The chemical problem at this site is how to cover exposed aromatic and aliphatic side chains while satisfying the charged ones that lie between them, mostly on loops. The target is a protein tyrosine phosphatase family protein from Breoghania sp., and the binder is a 122-residue nanobody. All structures and outcomes here come from computation, not from experiment.

Target sequence: MIKDIFNLRMVSSQYWTAGQPSEEQLADVAKEGFDLVLNIAPQDPRYSLEDEERTVKSLGMEYQLIPIDFKAPTLEDYDRVEAALLMAKDKRVFIHCAANYRVTTIFGCFAVNHLGWSQAEWDDFIADVWNISEFPIWVDYKAQLKHHVKELAK

Starting nanobody: QVQLQESGGGLVQAGGSLRLSCAVSGSVTTFYARDWYRQAPGKQRELVASLILGVPPNYADSVKGRFTITRDNAKNTVYLQMNSLKPEDTAVYYCHAEDAYIPSNDPEAHYWGQGTQVTVSS

Structure prediction before any mutation:
Amino acid sequence: MIKDIFNLRMVSSQYWTAGQPSEEQLADVAKEGFDLVLNIAPQDPRYSLEDEERTVKSLGMEYQLIPIDFKAPTLEDYDRVEAALLMAKDKRVFIHCAANYRVTTIFGCFAVNHLGWSQAEWDDFIADVWNISEFPIWVDYKAQLKHHVKELAK
Amino acid sequence: QVQLQESGGGLVQAGGSLRLSCAVSGSVTTFYARDWYRQAPGKQRELVASLILGVPPNYADSVKGRFTITRDNAKNTVYLQMNSLKPEDTAVYYCHAEDAYIPSNDPEAHYWGQGTQVTVSS
Repeated sequence: MIKDIFNLRMVSSQYWTAGQPSEEQLADVAKEGFDLVLNIAPQDPRYSLEDEERTVKSLGMEYQLIPIDFKAPTLEDYDRVEAALLMAKDKRVFIHCAANYRVTTIFGCFAVNHLGWSQAEWDDFIADVWNISEFPIWVDYKAQLKHHVKELAK
Repeated sequence: QVQLQESGGGLVQAGGSLRLSCAVSGSVTTFYARDWYRQAPGKQRELVASLILGVPPNYADSVKGRFTITRDNAKNTVYLQMNSLKPEDTAVYYCHAEDAYIPSNDPEAHYWGQGTQVTVSS
């Protein structure tokens, strides 16, 4: 069932965010009409599918993997995800990691920068999934992202 | 220093149950992962069960529905409840923990217990 995808958030008709889906759940994502699966978690047998790319492509969707280390996220990681989302601006994108921790933080920043979200909407989006304050690296990363957002963009 | 100690292994008849424990001693830290692995004689070590921070428990296909991993945060202890044991479950069981702050490719991020023998007789 699509609603059982771990930590699923239906942000809009264009973007859904989540933790790691099963193969069966990826089939449900395809039936929903998504064009791209963007996975931002490193490959790890403790949560990863054996061959997610093959599964996704066999279902008729595009697949992109941008692995982001939970313990060492970088501004370059954000830039790569931002670029992928901008290139997919006319596509429906299903974005996931292991638990939606990385995704809520990074996609939330993208949404502030490009989708008209407020800072409060970003904060609430993260808090609905996890308590970021328990992870000083991610608190610092979120602060870095806030300053990294294009200040001159109009 | 973080140290892991398994307990609860032993000899059990097929169809029986055991509960393994993995206690943490030394400096307490936040863990990214708490896992159980096993290694039968002459085989590679294999993942049995995993608790990744914020993620539902994951299990090897061979143990799904029979084994349950749980955590008691107050005791800083992880358990593996093993039901409906089979001779194929005979192995040394190792607990593993991964630090939440040290990069995964750094050997210092990983802590291993010494292992506990589980023997399932037919």

Numbering is sequential along each chain and follows no antibody scheme. Each trial is compared with the reference, meaning the best design so far.

## Trial 1: E98->Q

Binder E98, in CDR3, forms salt bridges with target R46 and K71. The takeaway for E98->Q is that predicted binding deteriorates sharply, and no reliable binding mode emerges. Glutamine keeps roughly the same shape, so the lost negative charge is the likely cause.

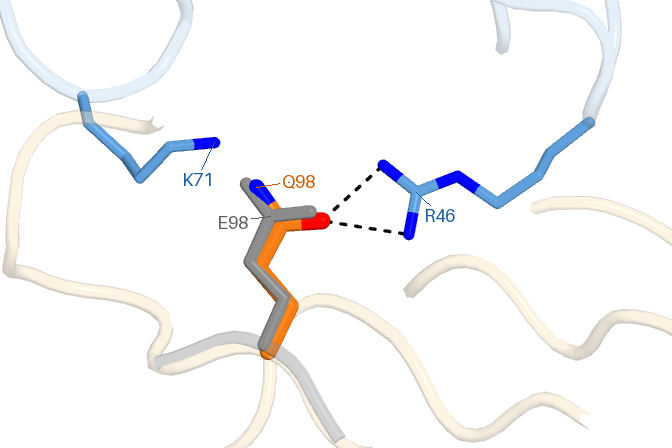
E98->Q beside target R46 and K71, with the old side chain gray, the new one orange and target residues blue. Only one of the repeated predictions is pictured each time, with dashes for its possible hydrogen bonds; the discussion ignores those that don't recur across predictions.

## Trial 2: V55->T

Binder V55, in CDR2, rests against target A98 and A99. Grafting V55->T onto the reference leaves its modeled grip about the same. Threonine keeps both contacts and adds target F6, while binder T30 reaches target F135. A similar branched shape seems to suffice, and the reference keeps valine.

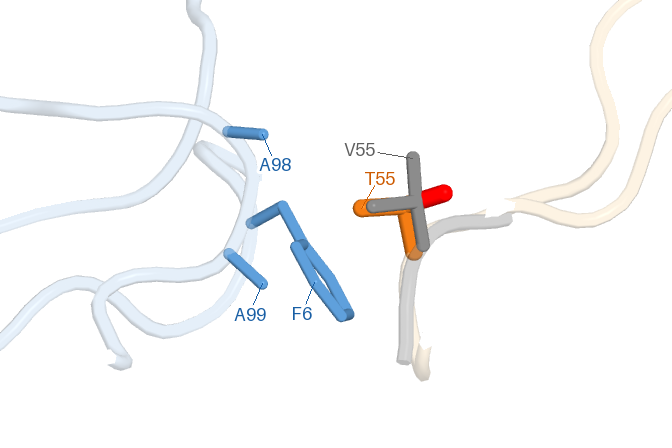
V55->T with target F6, A98 and A99.

## Trial 3: Y101->H

The binder's Y101, in CDR3, lies against target I137. Should the binder carry Y101->H, its affinity is expected to hold steady. Histidine touches the same isoleucine, suggesting that either ring can serve. The reference is unchanged.

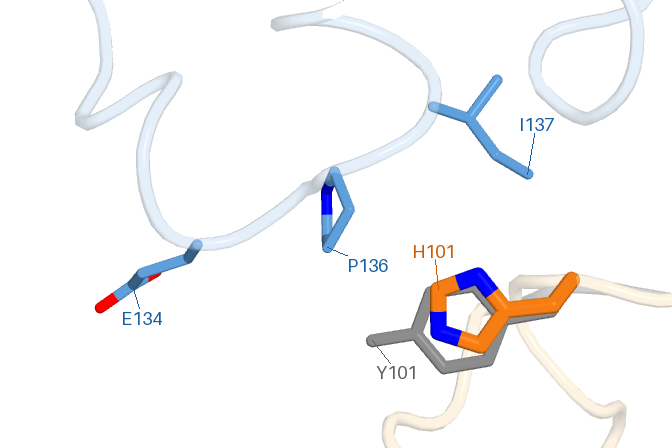
Binder Y101->H near target E134, P136 and I137.

## Trial 4: I52->D

Binder I52, in CDR2, sits against target R46 and Y47. What is modeled here is I52->D, and it appears to impair binding severely. The complex has no convincing arrangement. An acid near arginine sounds attractive, but this position probably needs nonpolar surface against the arginine's stem and the tyrosine ring.

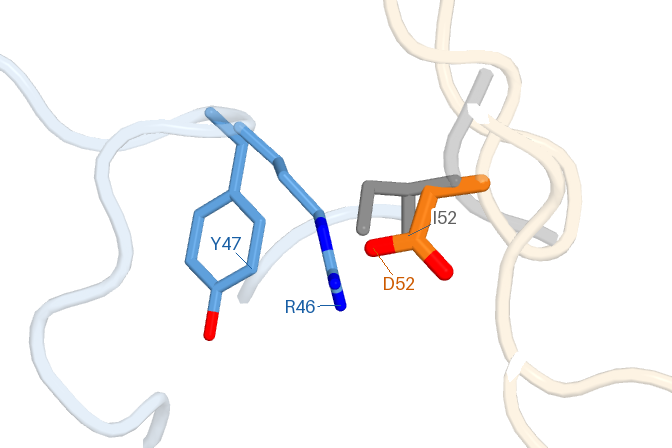
I52->D with target R46 and Y47.

## Trial 5: S50->Y + E98->T + I102->D

Binder S50, in CDR2, touches target R46. In CDR3, E98 pairs with target R46 and K71, and the I102 backbone hydrogen-bonds to that lysine. Against the target, the S50->Y + E98->T + I102->D variant is predicted to perform far worse than the reference. It yields no dependable structure for the complex. Losing the E98 charge could be enough, given trial 1, but the other replacements may contribute.

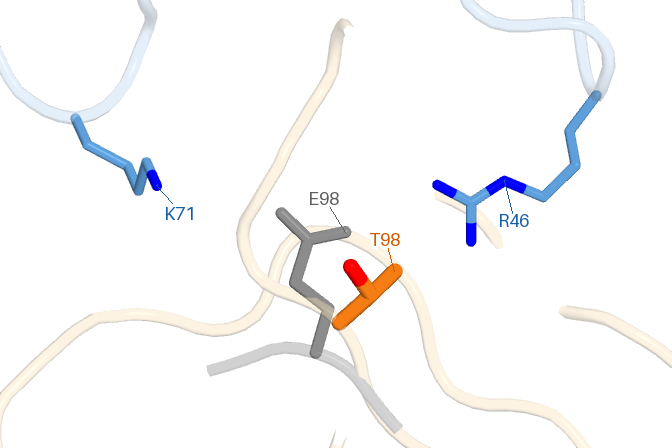
E98->T with target R46 and K71.

## Trial 6: Y101->N

Binder Y101 is still in place against target I137. In silico, Y101->N should raise affinity, and this variant becomes the reference. Asparagine keeps the I137 contact. Elsewhere, binder T30 gains a hydrogen bond to the target E134 backbone, binder T30 and A100 meet target F135, and framework L47 leaves target R46. A side chain smaller than either ring may let the neighboring loops settle closer.

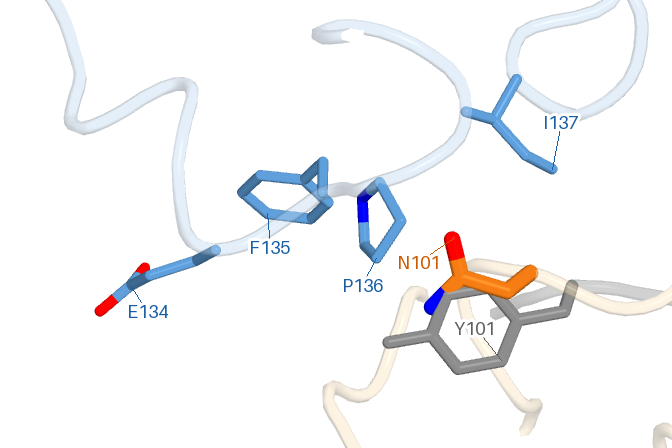
Binder Y101->N with target E134, F135, P136 and I137.

## Trial 7: L53->W

Binder L53, in CDR2, nestles among target F70, Y101 and F135. The takeaway for L53->W is that computed binding deteriorates. Tryptophan touches target E134 and F135 but gives up F70 and Y101, and binder T30 loses its contacts. Binder L47 and N58 gain interactions with target R46, apparently too little to compensate. The indole is probably too bulky for this aromatic cluster.

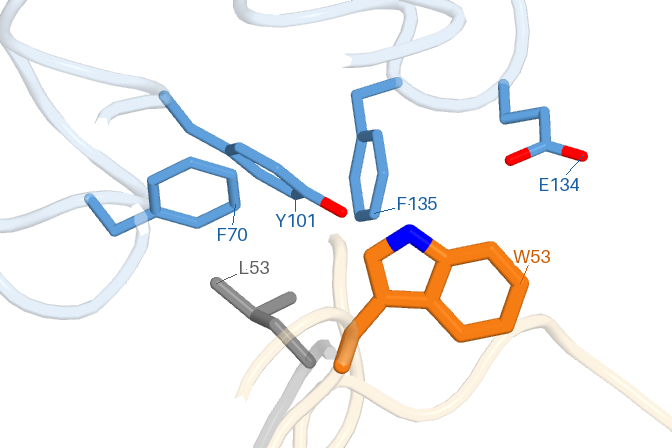
L53->W with target F70, Y101, E134 and F135.

## Trial 8: P56->Y

Binder P56, in CDR2, leans on target F6. Grafting P56->Y onto the reference leaves its predicted grip essentially unchanged. Tyrosine touches target F6, Q20 and Y47 and hydrogen-bonds to the Q20 backbone, while binder Y32 bonds to target R102. However, binder V55 comes away from target A98 and A99. Gains and losses plausibly cancel, and proline stays.

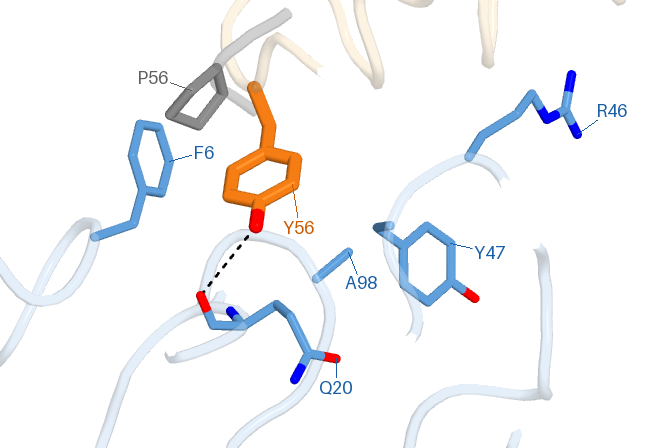
P56->Y with target F6, Q20, R46, Y47 and A98.

## Trial 9: T30->Y + D35->W + P56->V

In the binder's CDR1, T30 contacts target F135 and the E134 backbone, and D35 forms a salt bridge with target R46. Binder P56 touches target F6. Should the binder carry T30->Y + D35->W + P56->V, its affinity is expected to fall steeply.

Y30 and W35 merely lie against target E134 and R46, respectively, without the hydrogen bond or salt bridge. V56 touches target F6 and A99, while binder V55 loses both alanines. The missing polar interactions are reasonable suspects, though no replacement is tested alone.

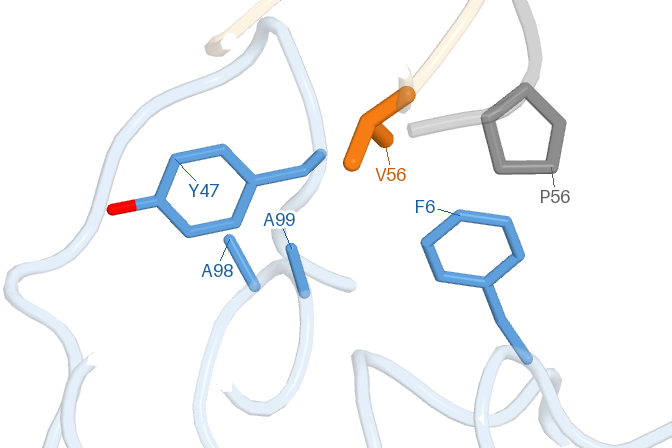
P56->V with target F6, Y47, A98 and A99.

## Trial 10: I52->E

Binder I52 still covers target R46 and Y47. The replacement modeled this time is I52->E, and it appears to impair binding greatly. No well-defined complex results. Glutamate's extra reach does not rescue what aspartate lost, which points to charge at a nonpolar contact as the problem.

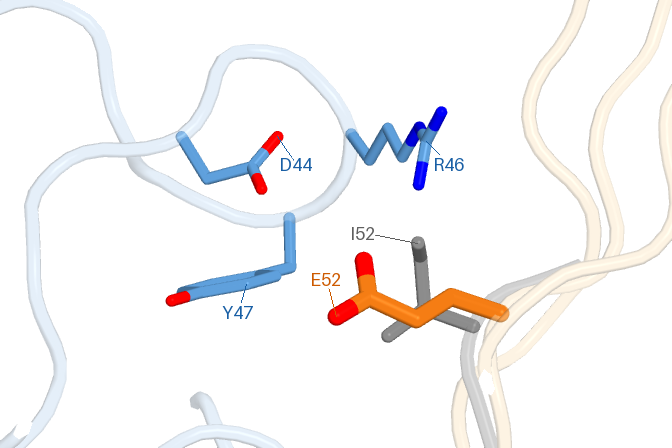
I52->E with target D44, R46 and Y47.

## Trial 11: T30->S + F31->Y + Y32->F

In CDR1, binder T30 engages target E134 and F135, F31 has no consistent partner, and Y32 rests on target F70 and K71. The T30->S + F31->Y + Y32->F variant is predicted to perform better than the reference and takes its place.

S30 keeps the backbone hydrogen bond and lies against both target E134 and F135. Y31 only grazes F135, F32 retains the old tyrosine's contacts, and binder T29 reaches target P136. The loop may fit more snugly, but the credit belongs to the set.

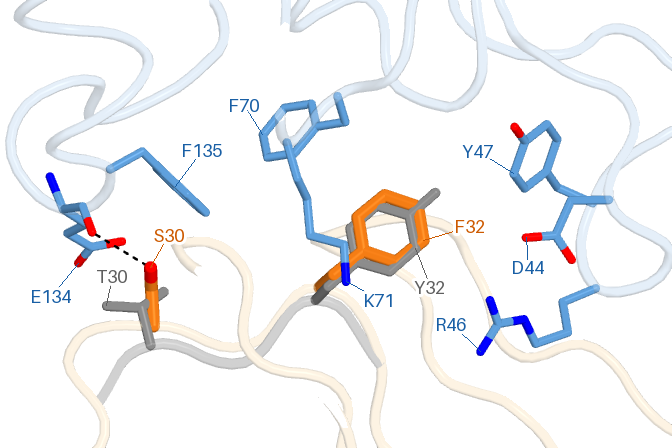
Y32->F + T30->S with target D44, R46, Y47, F70, K71, E134 and F135.

## Trial 12: V55->H

Binder V55 now touches target F6, A98 and A99. In silico, V55->H should lower affinity. Histidine keeps only F6, and binder T29 loses target P136. Since threonine is tolerated, the surface over the alanines seems to prefer a compact, branched side chain.

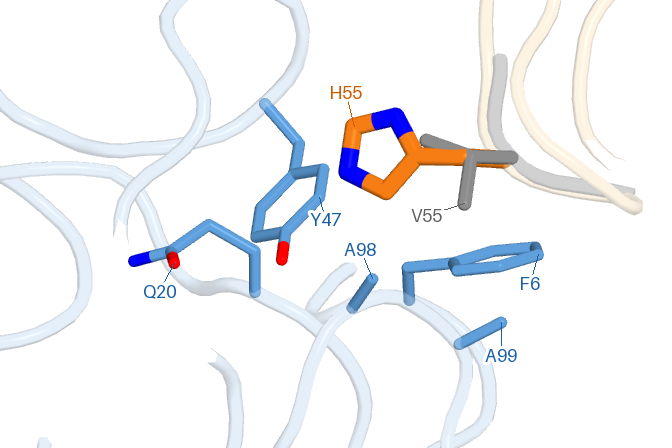
V55->H with target F6, Q20, Y47, A98 and A99.

## Trial 13: L53->M

Binder L53 now contacts target F70, A99, Y101 and F135. For L53->M, the takeaway is weaker predicted binding. Methionine holds F70 and Y101 but misses A99 and F135. Together with the tryptophan result, this suggests that leucine's shape matters beyond its hydrophobicity.

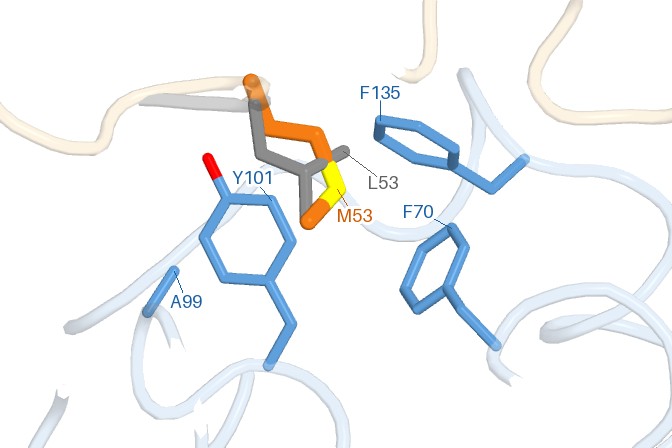
L53->M with target F70, A99, Y101 and F135.

## Trial 14: P57->A

Binder P57, in CDR2, makes no lasting contact with the target. Grafting P57->A onto the reference leaves its computed grip about where it was. Alanine finds no partner either, and the loop apparently manages without proline's rigidity. The replacement is not carried forward.

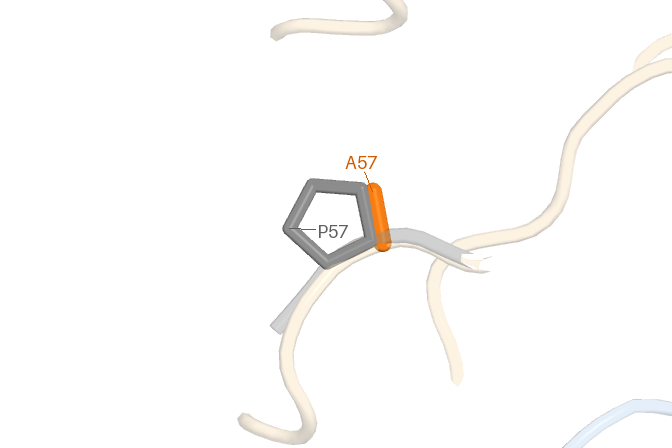
P57->A, with no target residue close enough to draw.

## Trial 15: I52->E

Binder I52, lying against target R46 and Y47, is replaced again, now alongside the revised CDR1. Should this binder carry I52->E, its affinity is expected to drop sharply. Once more no credible complex forms in the model, consistent with a need for nonpolar contact here.

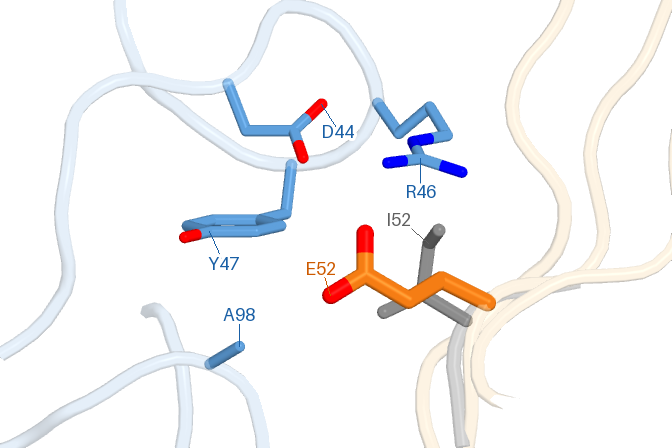
I52->E with target D44, R46, Y47 and A98.

## Trial 16: G54->S

Binder G54, in CDR2, only brushes target F6 and Y101. When G54->S is modeled, it appears to enhance binding, and the variant becomes the reference. Serine hydrogen-bonds to target Y101, and binder L47 regains target R46. A small polar side chain probably adds this bond without crowding its neighbors.

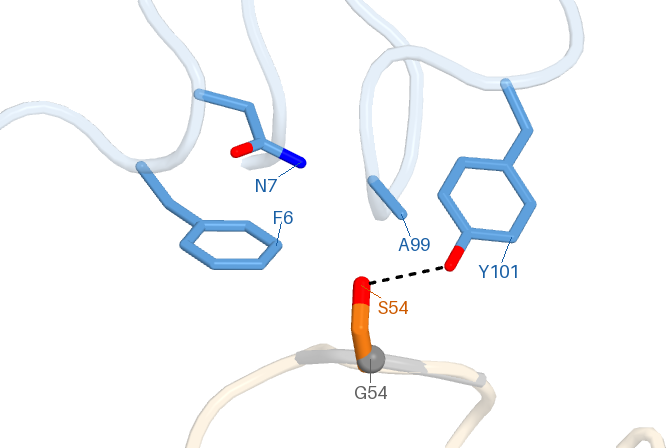
G54->S with target F6, N7, A99 and Y101.

## The resulting design

The best design carries T30->S + F31->Y + Y32->F + G54->S + Y101->N. It is predicted to bind far better than the starting nanobody, and its interface is modeled with confidence.

Final sequence: QVQLQESGGGLVQAGGSLRLSCAVSGSVTSYFARDWYRQAPGKQRELVASLILSVPPNYADSVKGRFTITRDNAKNTVYLQMNSLKPEDTAVYYCHAEDANIPSNDPEAHYWGQGTQVTVSS

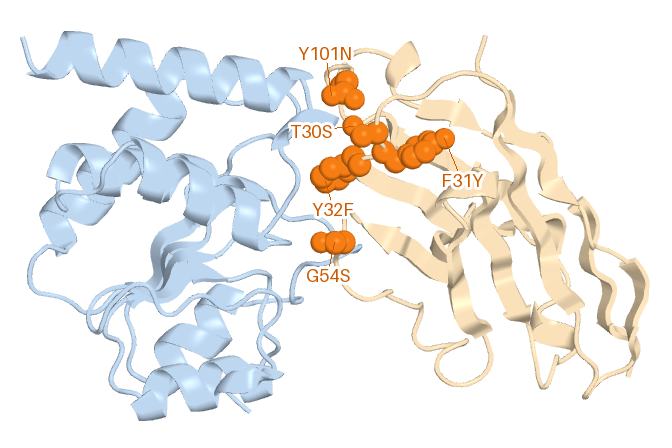
The whole final complex, with the target pale blue, the binder pale orange and side chains that differ from the start as orange spheres.

## What this target wants

The predictions favor acids placed to pair with the target's basic residues: binder E98 with target R46 and K71, and probably D35 with R46, although D35 is never changed alone. The backbones of binder D99 and I102 also hold target K71.

In CDR2, they favor closely fitted side chains. That means nonpolar I52 against target R46 and Y47, leucine at 53 in the aromatic cluster, serine at 54 bonding to target Y101, and valine or threonine at 55 over the target alanines.

Near target E134 to I137, the models prefer asparagine to either tested ring at binder 101, where it ends up against target P136. They also favor S30, Y31 and F32 as a group in CDR1, with F32 on target F70. Binder 56 accepts tyrosine and 57 accepts alanine, with no predicted gain.

The changes to avoid, on these predictions, are removing the charge at binder 98, putting an acid at 52, using tryptophan or methionine at 53, and placing histidine at 55.